The target was a bacterial protein containing a chitin-binding type-4 domain. Its binding site consisted mostly of loops, with a few strand residues, and mixed aromatic side chains with lysines and accessible backbone groups.

Target sequence: MRPLLSLSLALAATAAMAPYAWAHFKLLEPASWIEENNLGDPQKLGPCGGTSANQAKGKAANPGTPTNMVTKVQGGQKLHIKLQETVFHPGHYRIALAVNSRAELPADPEVTTRDSDKGPWSVSAKIATSPKPPILMDGIFAHTSKQMDPWETDVTLPNISCPRCTLQIIQFMAEHGRNSDGDFSYHHCAELQITADPAKPIDKAWPAAK

The starting design was a minibinder of 75 residues in three helices: SPSVHVSEEEVKEAMDQMNSVISGAFAEGSSPDFIEALYELLEALKQAYLAGDYAVAAEKLEQVREQVAEHNRRQ

Each round edited the best design so far, called the parent, and was judged against it. All structures and binding outcomes described here were predicted by computation, and none was measured.

## Round 1: D16→Q

In the binder's first helix, D16 formed a salt bridge with target K146. The edit D16→Q swapped its charge for a longer, neutral amide.

The variant ranked far worse and could not be placed reliably on the target. The starting design probably depended on that charge pair, which glutamine could not supply.

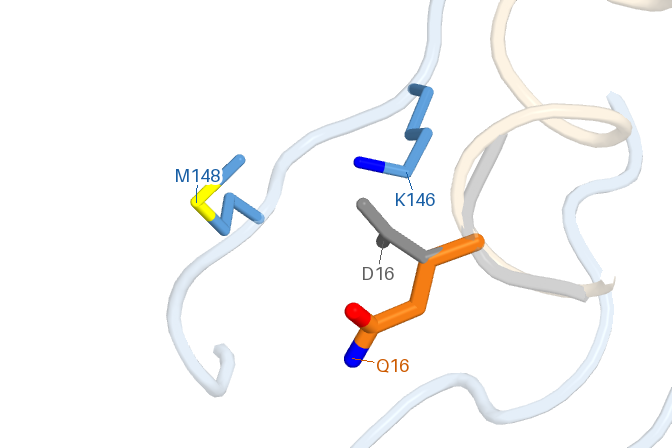
D16→Q overlaid on the parent's pose near target K146 and M148, with the old side chain gray, the new one orange and target residues blue. These views use one predicted model apiece and draw its polar contacts as dashes; a bond that most other predictions lack is treated as absent in the text.

## Round 2: F34→L and E36→R

Both edits fell in helix 2. Binder F34 had no consistent partner, whereas E36 lay against target W22 and K118 and formed a salt bridge with the lysine.

Together they were predicted to destabilize the complex severely, and no clear binding mode emerged. Putting a positive charge beside target K118 was the likelier cause, although F34→L may have contributed.

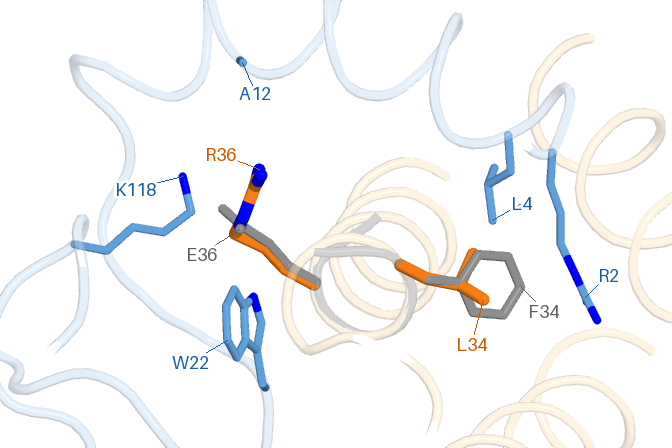
F34→L and E36→R on the parent's pose, with target R2, L4, A12, W22 and K118.

## Round 3: F26→L

Binder F26, in helix 1, nestled against target F88, P90 and E175. Leucine kept the position hydrophobic but removed the ring.

This design was expected to be a much weaker binder, and its placement was uncertain. A broad aromatic face often fits well against proline and other rings, and the smaller, branched leucine probably could not cover the same surface.

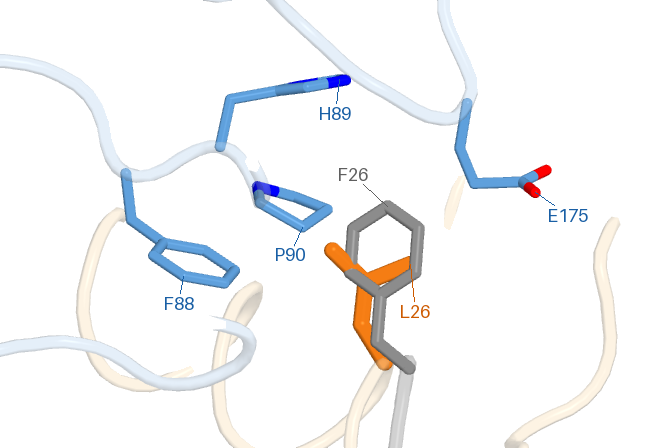
F26→L superimposed on the parent's pose beside target F88, H89, P90 and E175.

## Round 4: E8→A and A37→T

Binder E8 in helix 1 only grazed target N38, as A37 in helix 2 did target S8. One edit removed an acid, and the other added a branched side chain.

The pair underperformed in silico and gave no dependable pose. Such faint contacts explained little, though threonine's modest helix propensity may have played a part.

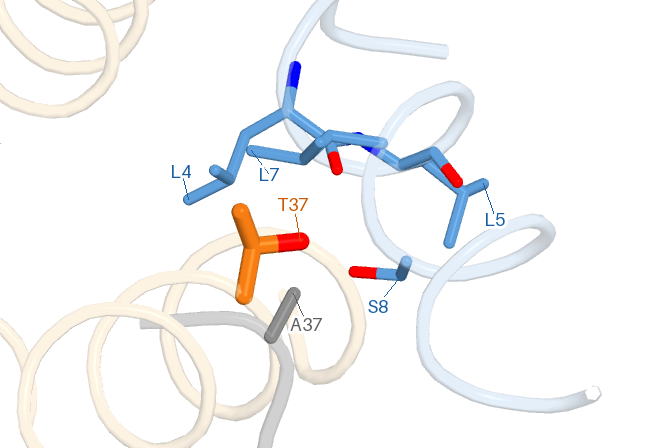
A37→T on the parent's pose, near target L4, L5, L7 and S8.

## Round 5: Y39→F

From helix 2, binder Y39 rested against target W22 and H89, and hydrogen-bonded to H89 and the backbone of F88. The edit removed only its hydroxyl.

That was expected to hurt greatly, and the binder no longer settled into a credible position. Since the ring remained, the result suggested that the hydroxyl's hydrogen bonds anchored this helix to the target loop.

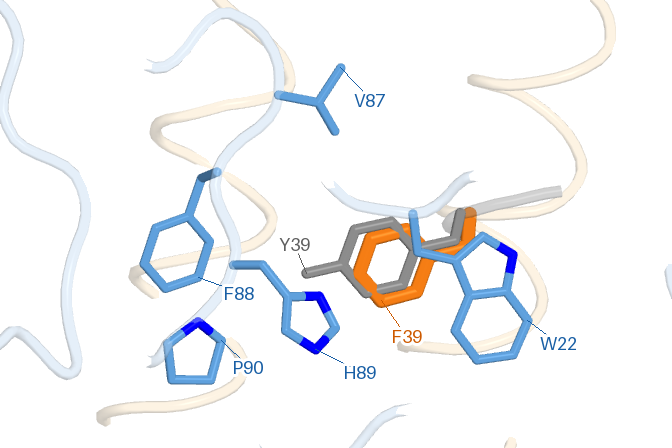
Y39→F overlaid on the parent's pose among target W22, V87, F88, H89 and P90.

## Round 6: N19→D

Binder N19, in helix 1, hydrogen-bonded to the target backbone at T86 and F88 and touched V87, F88 and K146. Aspartate offered nearly the same shape with a negative charge.

It ranked worse, with no trustworthy interface to inspect. Asparagine's side chain can donate hydrogen bonds as well as accept them, whereas aspartate's normally only accepts, so the pairing with the backbone probably suffered.

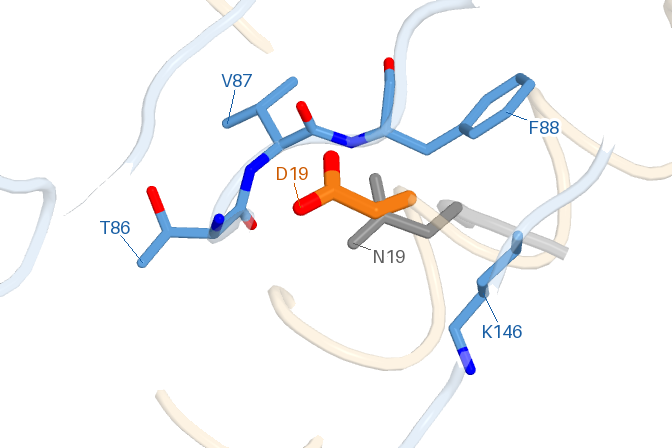
N19→D on the parent's pose, with target T86, V87, F88 and K146.

## Round 7: E43→Y and K46→R

Two side chains in the binder's second helix were enlarged. E43 had brushed target A21, and K46 had leaned on target L39.

The prediction was for a weaker binder, whose orientation stayed unresolved. Crowding was a possible reason, but the effects of the two edits could not be separated.

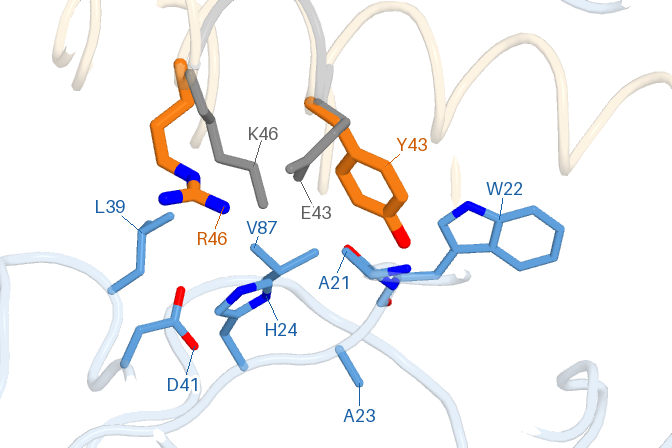
E43→Y and K46→R on the parent's pose, with nearby target residues including A21, H24, L39 and D41.

## Round 8: E40→M

Binder E40, in helix 2, made only glancing contact with target A12, A15 and W22. Methionine replaced its acid with a flexible hydrophobic chain.

The variant underperformed badly in silico and lacked a convincing pose. The light contacts did not account for so large an effect, though the position may have needed a polar group.

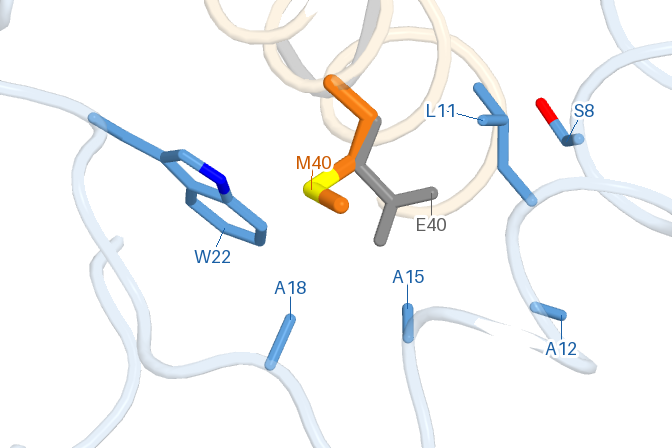
E40→M superimposed on the parent's pose, near target residues including A12, A15 and W22.

## Round 9: L42→A and Q63→Y

Binder L42 in helix 2 just reached target V87, while Q63 in helix 3 had no regular contact with the target. The first was shortened and the second made aromatic.

The combination ranked far worse and could not be positioned with confidence. Losing leucine may have loosened packing within the binder or against target V87, but the tyrosine could not be ruled out. The starting design was still the parent.

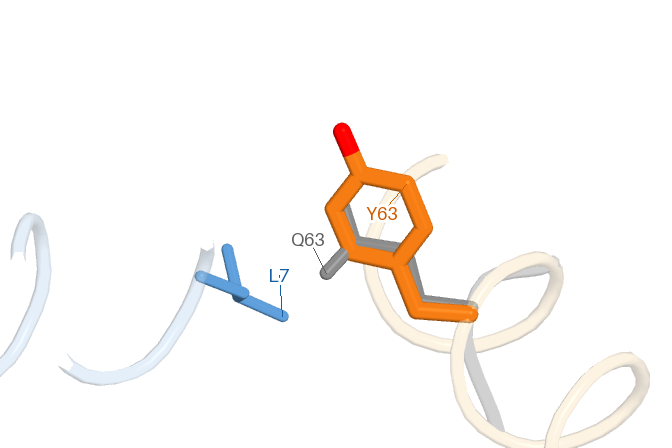
Q63→Y on the parent's pose, with target L7.

## Round 10: H71→F

Binder H71 sat late in helix 3 and made no lasting contact with the target. The edit exchanged its polar ring for a hydrophobic one.

This variant outperformed the parent in silico, and H71→F was carried forward. F71 likewise had no steady partner on the target, but the binder's pose shifted. Direct contacts did not explain the gain, which may have come from altered packing among the binder's helices.

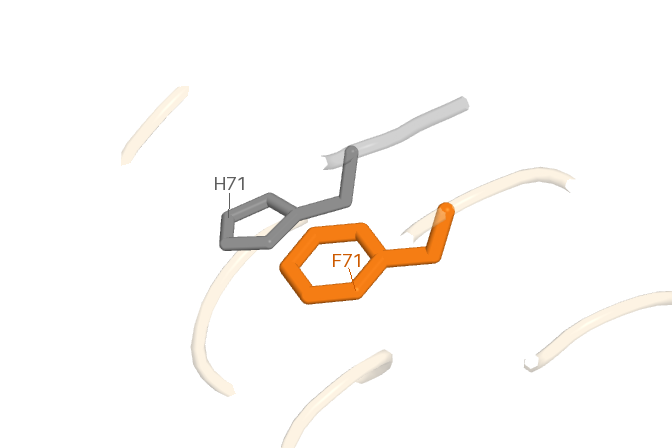
H71→F in close-up, with no target residue near enough to be drawn.

## Round 11: K46→L and Q67→E

In the new parent, binder K46 in helix 2 touched target L39 and hydrogen-bonded to target H24. Binder Q67, in helix 3, had no persistent contact across the interface.

The two edits were predicted to stabilize the complex, and both joined the parent. L46 gave up the hydrogen bond but stayed against target L39, E67 found no stable partner, and the pose moved again. Leucine plausibly suited its hydrophobic neighbor better than lysine or the arginine tried earlier, although neither edit was tested alone.

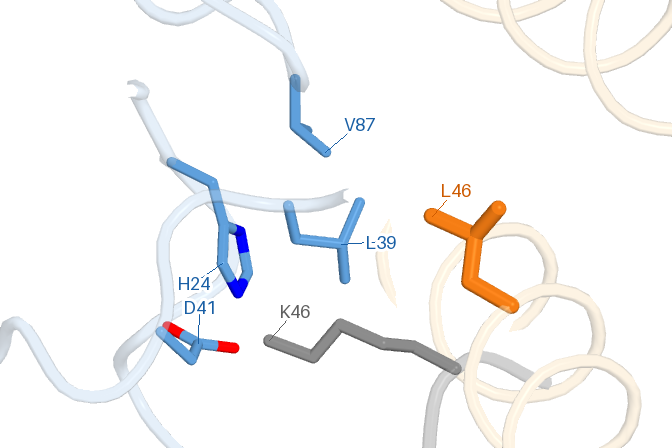
K46→L beside target H24, L39, D41 and V87.

## Round 12: M15→Q and L42→A

Binder M15, in helix 1, skimmed target L39 and T86, and L42 in helix 2 now packed against target V87. Both edits reduced hydrophobic surface.

A much weaker binder was expected, and no reliable arrangement was found. L42→A had now appeared in two heavy losses, which cast suspicion on it, but each time another edit accompanied it.

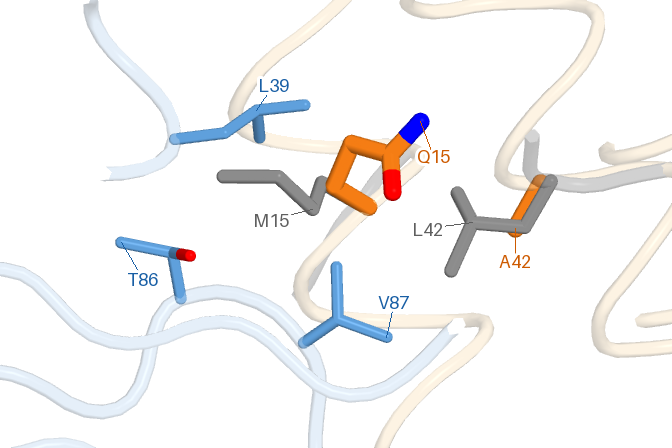
M15→Q and L42→A overlaid on the parent's pose, with target L39, T86 and V87.

## Round 13: P32→R and E43→V

In the binder's second helix, P32 lightly touched target R114, and E43 lightly touched target H24. The edits added a positive charge and removed a negative one.

The design ranked far worse, leaving its binding geometry undefined. Repulsion from target R114 was one candidate cause. Another was the loss of binder E43, which had also been replaced in the unfavorable pair of round 7.

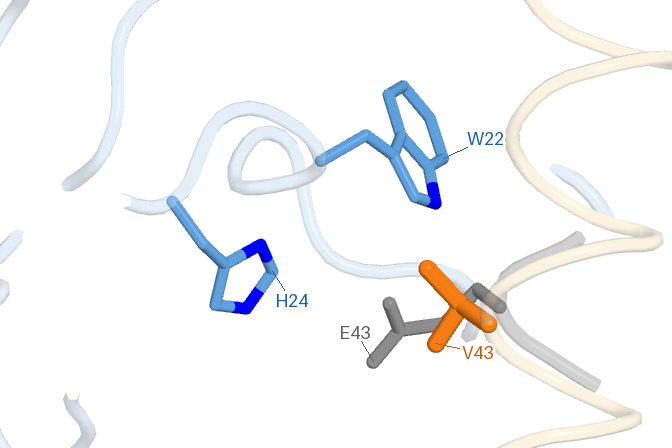
E43→V on the parent's pose, next to target W22 and H24.

## Round 14: Q47→M

Binder Q47, in helix 2, made marginal contact with target L39. Methionine offered similar length without the polar amide.

The edit was predicted to destabilize the complex strongly and was dropped. The binder shifted, and M47 held no steady contact with the target. The added hydrophobic surface apparently found nothing to cover, though the size of the loss remained unexplained.

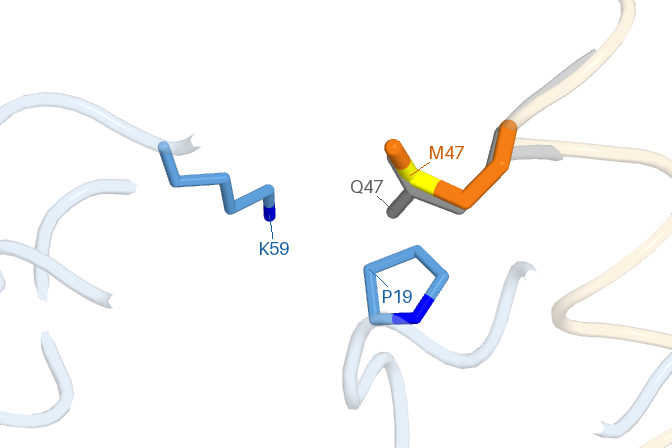
Q47→M with the parent laid onto the variant's pose, showing target P19 and K59.

## Round 15: M15→R

Binder M15, in helix 1, still made only slight contact with target L39 and T86. This time it became arginine, with no accompanying edit.

The result was expected to be a much stronger binder, and the edit was kept. R15 lay against target T86 and hydrogen-bonded to its backbone. Elsewhere, binder E43 gained contact with target A21, while binder D16 lost its salt bridge to target K146. Arginine's reach and hydrogen-bond donors probably turned a loose contact into a specific one. The shorter glutamine of round 12 may have lacked that reach, or L42→A may have masked any benefit.

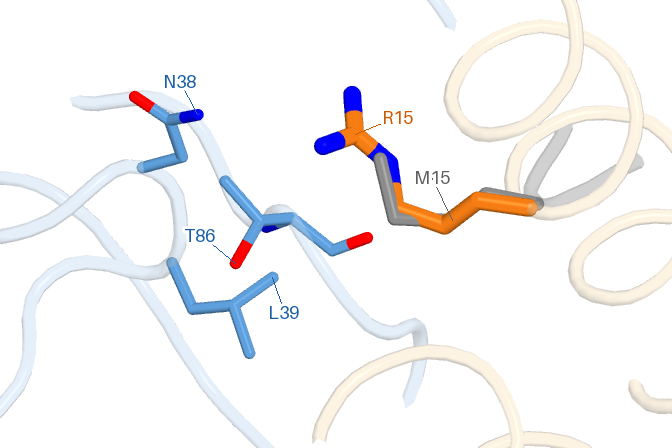
M15→R beside target N38, L39 and T86.

## The resulting design

The best design carried M15→R, K46→L, Q67→E and H71→F. It ranked far better than the start, and its interface was predicted with confidence.

Final sequence: SPSVHVSEEEVKEARDQMNSVISGAFAEGSSPDFIEALYELLEALLQAYLAGDYAVAAEKLEQVREEVAEFNRRQ

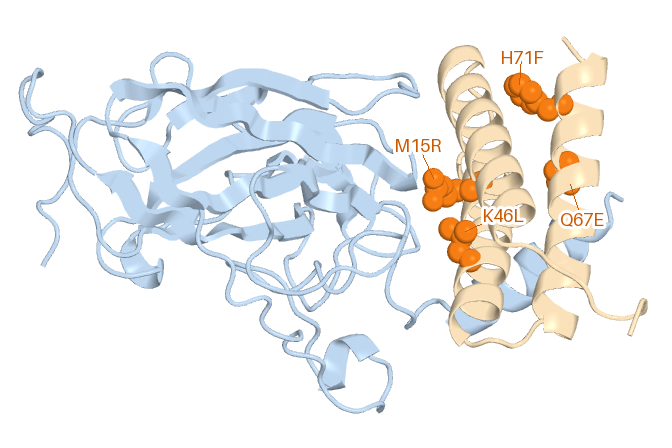
The whole final complex, with the target pale blue, the binder pale orange and side chains that differ from the start as orange spheres.

## What the target wanted

The predictions favored a binder that hydrogen-bonded to the target backbone at T86 and F88, using arginine at position 15, a neutral amide at 19 and a tyrosine hydroxyl at 39. Hydrophobic packing surrounded those bonds: an aromatic ring at binder position 26 met target F88 and P90, and leucines at 42 and 46 met target V87 and L39. Support for the leucines came only from paired edits. Away from the interface, phenylalanine was favored at binder position 71.

The best model also kept binder glutamates at 36, 40 and 43, facing target K118, W22 and H24, respectively. Binder D16 was preferred to glutamine at the start, although it ended up against target M148 without its salt bridge.

The predictions argued against removing hydrogen-bond donors at binder positions 19 and 39, shrinking the side chain at 26, or putting methionine at the polar positions 40 and 47. More tentatively, they disfavored trimming binder L42 and placing positive charges opposite target K118 or R114.